Side-chain changes in a minibinder directed at RecO

The target is the DNA repair protein RecO from Bacteroidales, with the sequence: MIHRTQLIILNTTKVGERSLVLHTLSDEWGRRSFLTSVRAGSGMALFQPLSIVDAEVTENPRSDLWRVHALSACHPLMGIRTSPEKNAITLFMAEVLYRTVREGTNESDLFAWCERAILTLDALEGDFANYHLRFLLEFAAALGFSPSPEDLMPFAGDHLAQLRALLQADFGACMLVPLSGATRTEIARILLKYLGYHTETRIEVRSLRVLGELFR

The starting minibinder has the sequence: DDEELIEKLAFGLFYALWFYYFFLDGDDDDDDDDDEFIRAFVRLMKWAVRIVRILRSDDADPEEVKKLYKEFPKSFDQLFEFAEKRMSRDDD

Folding the sequences together gives this model.
Amino acid sequence: MIHRTQLIILNTTKVGERSLVLHTLSDEWGRRSFLTSVRAGSGMALFQPLSIVDAEVTENPRSDLWRVHALSACHPLMGIRTSPEKNAITLFMAEVLYRTVREGTNESDLFAWCERAILTLDALEGDFANYHLRFLLEFAAALGFSPSPEDLMPFAGDHLAQLRALLQADFGACMLVPLSGATRTEIARILLKYLGYHTETRIEVRSLRVLGELFR
Amino acid sequence: DDEELIEKLAFGLFYALWFYYFFLDGDDDDDDDDDEFIRAFVRLMKWAVRIVRILRSDDADPEEVKKLYKEFPKSFDQLFEFAEKRMSRDDD
């Protein structure tokens, strides 16, 4: 059965010389991987982390890996594509999502929330050095375990006051919480430990080092 | 102000990140071999941030612009060469 749907690209895996496995957060099937062919001259930009694509899916009941084709971008994401800072943030977001949302997970609102998070980042101007911290808080809420300050206390170390400020702020106020780059990195690690505890996974995110160096 | 330079920045940075995190993605607990790649990538990202800020500003410091143009080819070439070496080894 052929069906059009939307996919958020989290990661890709090369298979042989002409195929990719797309690891996605899909609109209809949640966290799911798909197989696609890559032709010479095809732009790899479509498969960038957190690209939002339309695709035709060929369902195959005999396989866990379905084929997709006729892919096209849902959004141009020009704010992200022309900003080195926003590109680094999308890699962080994709890495976190890929490592925490298990294959087969199908939370009904997770796709819609993630799409809004991507479009919000794309549109941001000015002060967004704290955005990845807000992303982690919203992601916890989307998974059903919004933290209280008490929930974070075992992880918080010396940062409980700053975590409380971030938890109590609306979006705009979050962006304005005064933090150094070093403090942002420590807070991100705290929030990743919290997420790992509740998702029963150990979350090690390589891209956090890049963010720590870009935002001081 | 040079559209070709902006496209090289966007493509080069994405290509390097894509290689680093998606082409090298394997076991998630090994992080000790990538220091040279991460340092080169961070240098290029810092360079790109500075160039974009200059291109968006009303008055550019000519000495800063001159310095930045001298550094671009080295950082980009390092990342591109690293990515090509990884592809050659994986092809056996």
């Amino acid at each position: 059965m052929i069906h059009r749907t939307q996919l958020i690209i989290l990661n890709t895996t090369k298979v042989g010389e002409r195929s990719l496995v797309l690891h996605t957060l899909s609109d209809e099937w949640g966290r799911r991987s798909f197989l696609t062919s890559v032709r010479a001259g095809s732009g790899m930009a479509l498969f960038q982390p957190l690209s939002i694509v339309d695709a035709e899916v060929t369902e195959n009941p005999r396989s866990d890996l379905w084929r997709v084709h006729a892919l096209s971008a849902c959004h141009p994401l020009m704010g992200i594509r022309t900003s080195p800072e926003k590109n680094a943030i999308t890699l962080f977001m994709a890495e976190v999502l890929y490592r925490t949302v298990r294959e087969g997970t199908n939370e009904s609102d997770l796709f819609a929330w993630c799409e809004r998070a991507i479009l919000t980042l794309d549109a941001l101007e000015g002060d967004f050095a704290n955005y990845h911290l807000r992303f982690l808080l919203e992601f916890a809420a989307a998974l059903g375990f919004s933290p209280s300050p008490e929930d974070l206390m075992p992880f918080a170390g010396d940062h409980l006051a700053q975590l409380r400020a971030l938890l109590q702020a609306d979006f705009g106020a979050c962006m304005l919480v005064p933090l150094s780059g070093a403090t942002r990195t420590e807070i991100a690690r705290i929030l990743l430990k919290y997420l790992g505890y509740h998702t029963e996974t150990r979350i090690e995110v390589r891209s956090l080092r890049v963010l720590g160096e870009l935002f001081r | 102000d040079d559209e070709e330079l902006i496209e090289k920045l966007a493509f080069g940075l994405f290509y390097a990140l894509w290689f680093y995190y998606f082409f090298l993605d394997g076991d998630d607990d090994d992080d000790d071999d990538d220091d040279e790649f991460i340092r080169a990538f961070v240098r290029l990202m810092k360079w790109a941030v500075r160039i974009v800020r200059i291109l968006r500003s009303d008055d550019a410091d000519p000495e800063e612009v001159k310095k930045l143009y001298k550094e671009f080819p080295k950082s980009f070439d390092q990342l591109f060469e690293f990515a090509e070496k990884r592809m050659s080894r994986d092809d056996d």

All structures and effects on binding described here are computed predictions, plausible perhaps, but not measured.

The first mutant, Asp28Arg/Lys46His/Val52Ala, is predicted to be detrimental relative to the starting design. Beforehand, binder Lys46 in the second helix forms a salt bridge with target Glu213, Val52 grazes target Thr82 and Pro84, and the loop residue Asp28 has no stable partner. The mutant cannot be placed reliably on RecO, so loss of the salt bridge is only one possible cause. The starting design remains the running best.

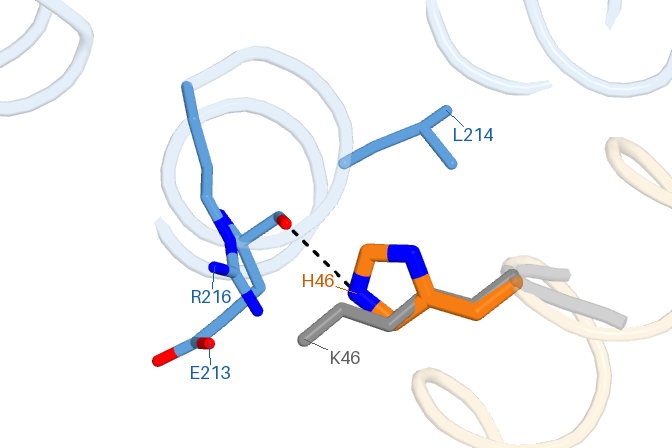
Lys46His near target Glu213, Leu214 and Arg216, with the old side chain in gray, the new one in orange and target residues in blue. Only one of the repeated predictions is pictured each time, with dashes for its possible hydrogen bonds; the discussion ignores those that don't recur across predictions.

Leu13Ile is predicted to favor complex formation and is carried forward. In the first helix, binder Leu13 only brushes target Pro84, and isoleucine makes no lasting contact. The gains appear elsewhere: binder Ala10 meets target Ser83, binder Val52 settles against target Pro84, and binder Arg56 hydrogen-bonds to the backbone of target Thr82. The β-branched side chain may act indirectly, by adjusting how the helices sit.

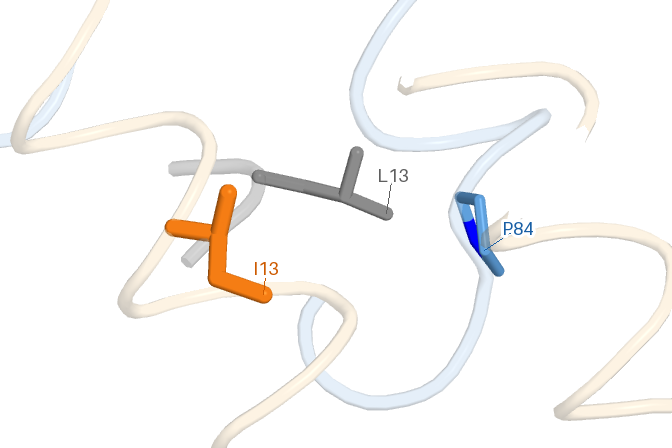
Leu13Ile beside target Pro84.

Relative to the running best, Tyr20Trp is not expected to alter the association and is set aside. Neither ring at this first-helix position engages RecO consistently, which may explain the indifference, although binder Ala10 loses its contact with target Ser83.

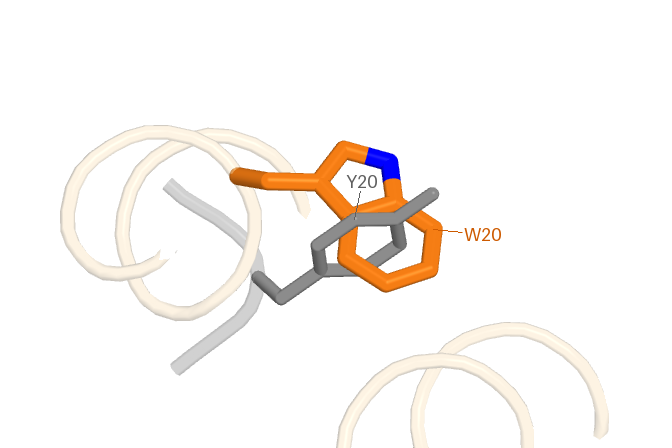
Tyr20Trp, with no target residue close enough to be drawn.

Phe14Glu/Tyr21Met/Val42Ile leaves the binder's predicted hold tighter and becomes the running best. Before the change, neither Phe14 nor Tyr21 of the first helix has a steady partner. In a shifted pose, Glu14 forms a salt bridge with target Arg81 and a backbone hydrogen bond with target Gln48, while Met21 lies against target Asn11 and Pro49. On the second helix, Ile42 keeps valine's contacts with target Val210 and Glu213 and adds Arg209. Binder Ile13 now reaches target Pro84 and Asn87, and binder Glu7 gives up its bridge to target Arg81. A better-placed charge and closer nonpolar packing could both contribute, but no single change can be credited.

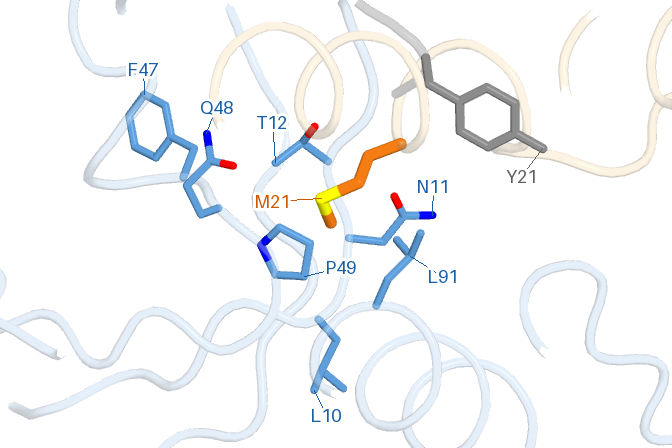
Tyr21Met near target Asn11, Gln48, Pro49 and Leu91, with the old binder laid onto the new pose.

For Ile6Leu/Arg53Glu, the short answer is no predicted change, and the running best stands. Leucine rests on target Thr82 as isoleucine does. Glu53, in the second helix, loses arginine's salt bridge to target Glu85, and binder Arg56 loses its hydrogen bond to target Thr82. Since even a charge reversal is tolerated, that bridge seems dispensable.

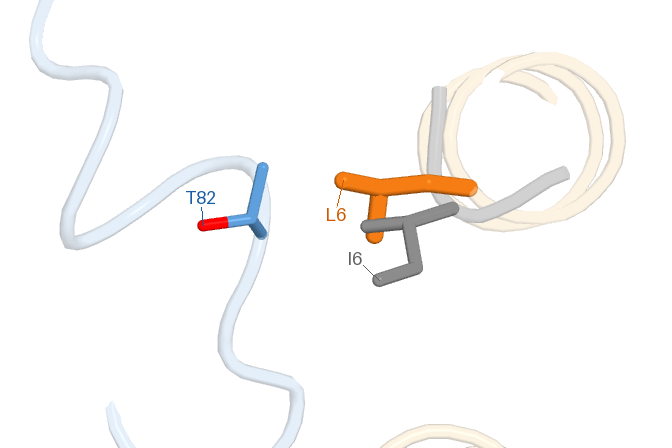
Ile6Leu beside target Thr82.

The computed verdict on Arg53Phe is detrimental, and it is discarded. Phenylalanine also forfeits the bridge to target Glu85 and finds no replacement, but the preceding mutant suggests that this loss is not enough to explain the result. Here the pose shifts: binder Trp18 gains target Lys14, while binder Ile6 leaves target Thr82 and binder Ile13 leaves target Pro84 and Asn87. A bulky nonpolar ring at this position may promote a poorer arrangement.

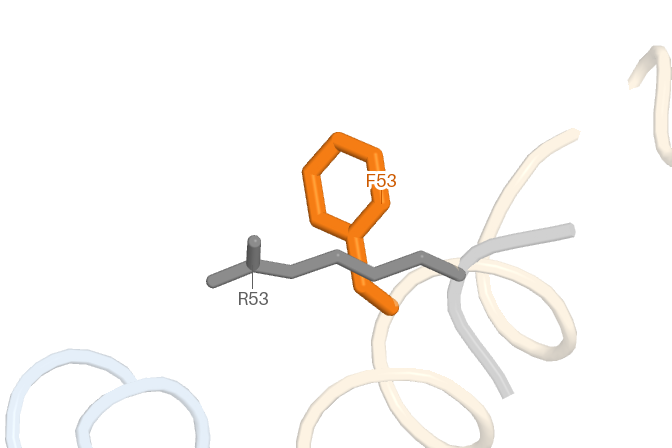
Arg53Phe, with the old binder laid onto the new pose and no target residue near enough to be drawn.

Phe11Asp/Arg53Gln is expected to leave complex formation unaffected and is not retained. Binder Asp11 pairs with target Arg81, where phenylalanine has no regular contact, and Gln53 gives up the bridge to target Glu85. The two effects could cancel, but a simpler reading is that position 53 accepts various polar residues and that target Arg81, already paired with binder Glu14, gains little from another carboxylate.

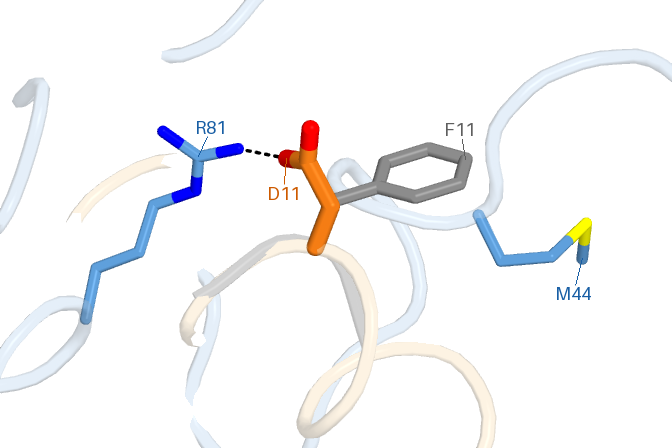
Phe11Asp near target Met44 and Arg81.

Relative to the running best, Glu14Tyr/Ile42Trp/Val49Asn is predicted to weaken the association greatly and is rejected. No dependable pose emerges, so only the former contacts offer clues. Tyrosine removes the charge facing target Arg81, tryptophan may crowd target Arg209, Val210 and Glu213, and asparagine puts a polar amide where valine covers target Pro84 and Glu85. Any of these could be responsible.

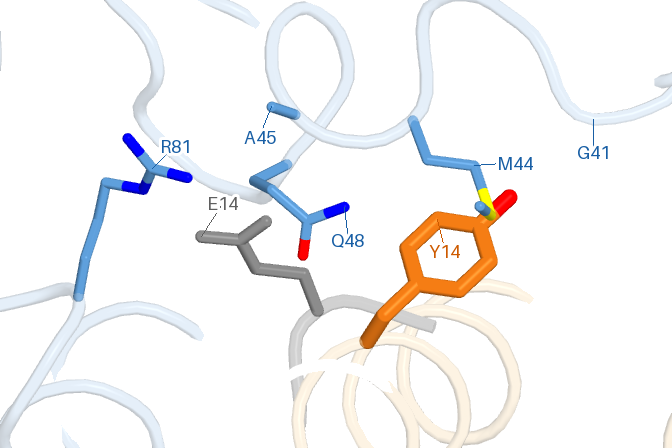
Glu14Tyr near target Met44, Gln48 and Arg81, with the mutant laid onto the earlier design's pose.

Ala48Pro leaves the modelled hold far looser and is dropped. Binder Ala48 sits within the second helix against target Pro84, and the mutant has no trustworthy placement. Proline lacks the amide hydrogen needed for helical hydrogen bonding, so it probably distorts the segment that presents binder Met45, Val49 and Val52 to that same target residue.

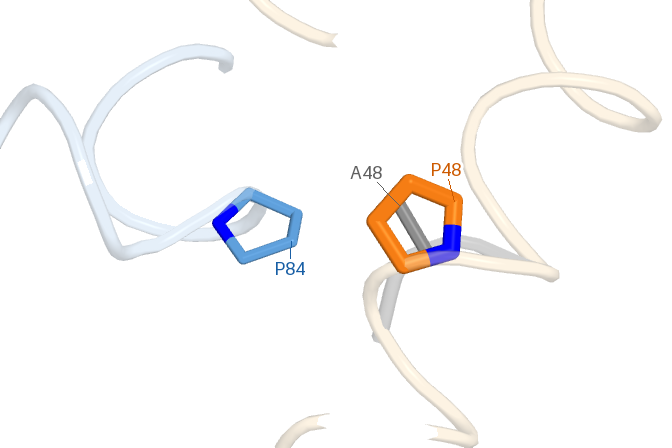
Ala48Pro beside target Pro84.

In short, Ile13Phe/Ala48Glu/Val52His is predicted to bind worse, and the running best is kept. All three positions still touch target Pro84, and Phe13 retains target Asn87. Elsewhere, however, binder Ile6, Tyr15 and Leu24 lose target Thr82, Met44 and Arg206, respectively. Larger or more polar groups around the nonpolar proline ring may unsettle the rest of the interface, though their separate effects are unknown.

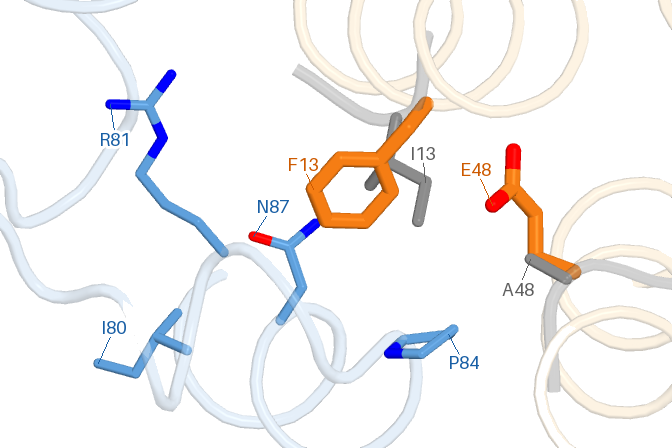
Ile13Phe and Ala48Glu near target Ile80, Arg81, Pro84 and Asn87.

Arg56Leu is judged detrimental in the prediction and is not adopted. On the binder's second helix, arginine hydrogen-bonds to target Thr82, whereas leucine leans on target Met78. The pose shifts, and binder Ile6 and Ile13 lose their partners, as they do with Arg53Phe. Because Ile6Leu/Arg53Glu sheds the same hydrogen bond without penalty, the repositioning is the likelier cause.

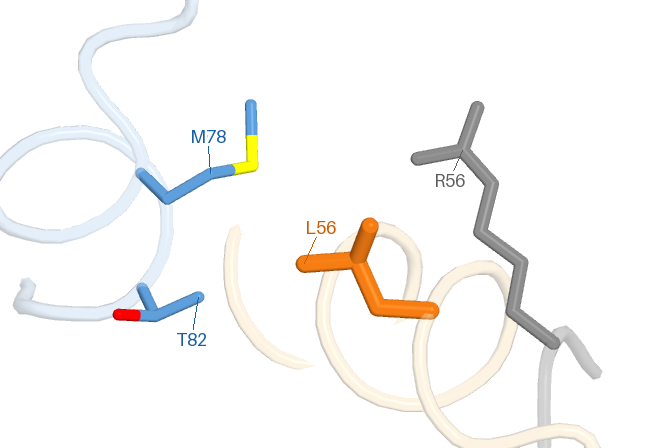
Arg56Leu near target Met78 and Thr82, with the old binder laid onto the new pose.

Glu14Tyr/Tyr20Asn/Ile38Tyr is expected to disfavor complex formation strongly and is also rejected. Binder Tyr14 stays against target Gln48 but lacks both the backbone hydrogen bond and the bridge to target Arg81. In the running best, binder Tyr20 now lies on target Leu91 and Ser207 and hydrogen-bonds to the latter's backbone; the shorter asparagine scarcely reaches Leu91. Binder Tyr38 keeps target Arg206 but exchanges Arg209 for Val210. Both mutants containing Glu14Tyr fare very badly, which suggests that the glutamate matters, although neither isolates it.

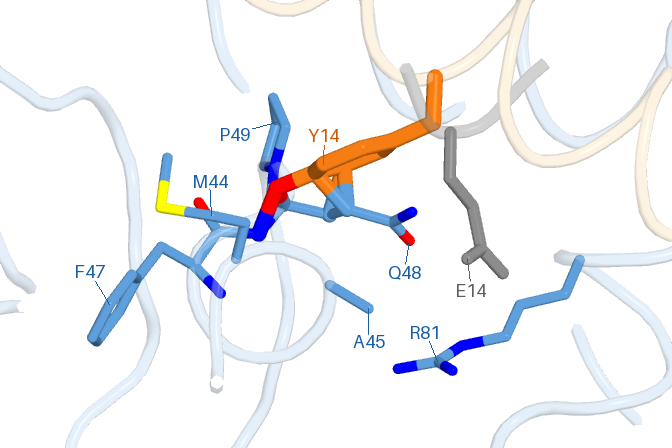
Glu14Tyr near target Met44, Phe47, Gln48 and Arg81.

Relative to the running best, Tyr20Trp/Leu24Phe is predicted to strengthen the association and is carried forward. Binder Trp20 gives up tyrosine's hydrogen bond but spreads across target Leu91, Arg206, Ser207 and Val210. Phe24 meets target Arg206 as leucine does, while binder Asp34 loses its salt bridge to that arginine. Broader aromatic packing plausibly outweighs the polar losses. The earlier, neutral Tyr20Trp precedes the shift that brings position 20 into contact, so the difference may reflect the new pose, Phe24, or both.

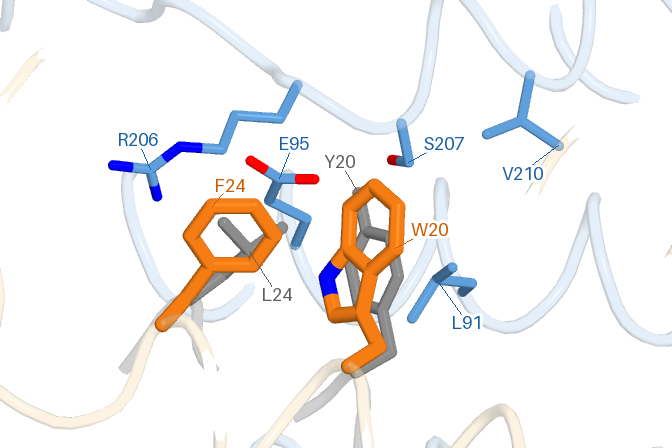
Tyr20Trp and Leu24Phe near target Leu91, Glu95, Arg206, Ser207 and Val210.

Asp25His leaves the expected hold as it was and is not kept. The binder's loop aspartate hydrogen-bonds to target Thr13, whereas histidine only skims target Thr12 and Thr13. The bond from binder Arg56 to target Thr82 also disappears. These polar contacts seem to contribute little, perhaps because water can replace them.

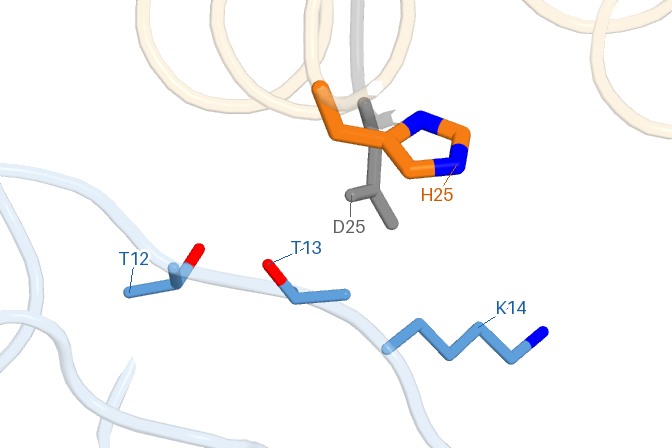
Asp25His near target Thr12, Thr13 and Lys14.

For Leu17Gln/Lys67Glu, the short answer is no change in predicted binding, so the running best stands. Binder Leu17 nestles among target Gln48, Pro49, Asn87 and Leu91. Glutamine keeps the contact with Asn87 and hydrogen-bonds to Gln48, which may offset the lost nonpolar packing. Position 67, on the binder's third helix, has no persistent contact with either charge.

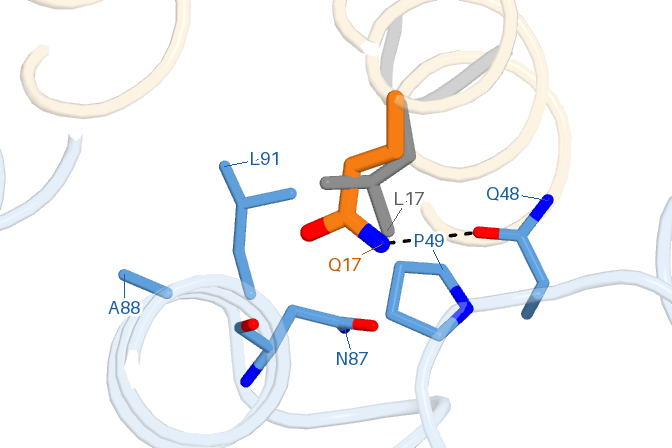
Leu17Gln near target Gln48, Pro49, Asn87 and Leu91.

The best design overall is Leu13Ile/Phe14Glu/Tyr20Trp/Tyr21Met/Leu24Phe/Val42Ile, which has a confidently modelled interface and is predicted to bind far better than the starting design. Its sequence is: DDEELIEKLAFGIEYALWFWMFFFDGDDDDDDDDDEFIRAFIRLMKWAVRIVRILRSDDADPEEVKKLYKEFPKSFDQLFEFAEKRMSRDDD

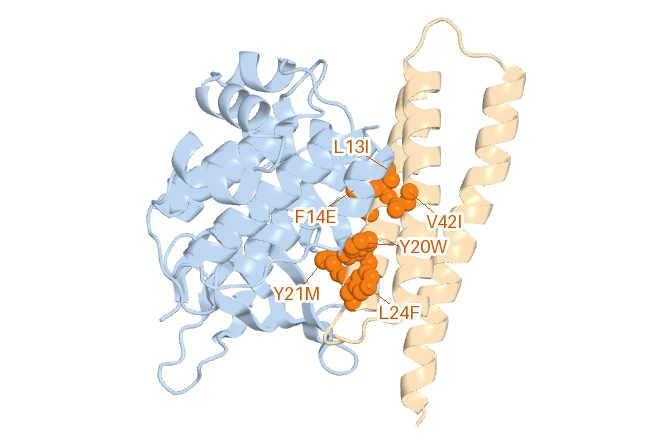
The whole final complex, with RecO in pale blue, the binder in pale orange and the side chains that differ from the start as orange spheres.

The predictions favor a binder that lays two intact helices across RecO with largely nonpolar packing. On the first helix, they favor isoleucine at 13 against target Pro84 and Asn87, glutamate at 14 beside target Arg81 and Gln48, and methionine at 21 on target Pro49. Large aromatic residues at 20 and 24 cover the patch formed by target Leu91, Arg206 and Val210. On the second helix, the preferred design has isoleucines at 38 and 42 along the target stretch from Arg206 to Glu213, and surrounds target Pro84 with Met45 and compact nonpolar residues at 48, 49 and 52. Many of these preferences rest on changes made together.

Binder position 53 is best left polar, and arginine is preferred to leucine at 56, while positions 11, 17 and 25 appear more forgiving. The predictions argue against proline at 48 and against the hydrophobic replacements at 53 and 56 that move the binder. Less directly, they also argue against tyrosine at 14, a short polar residue at 20, and added bulk or polarity around target Pro84.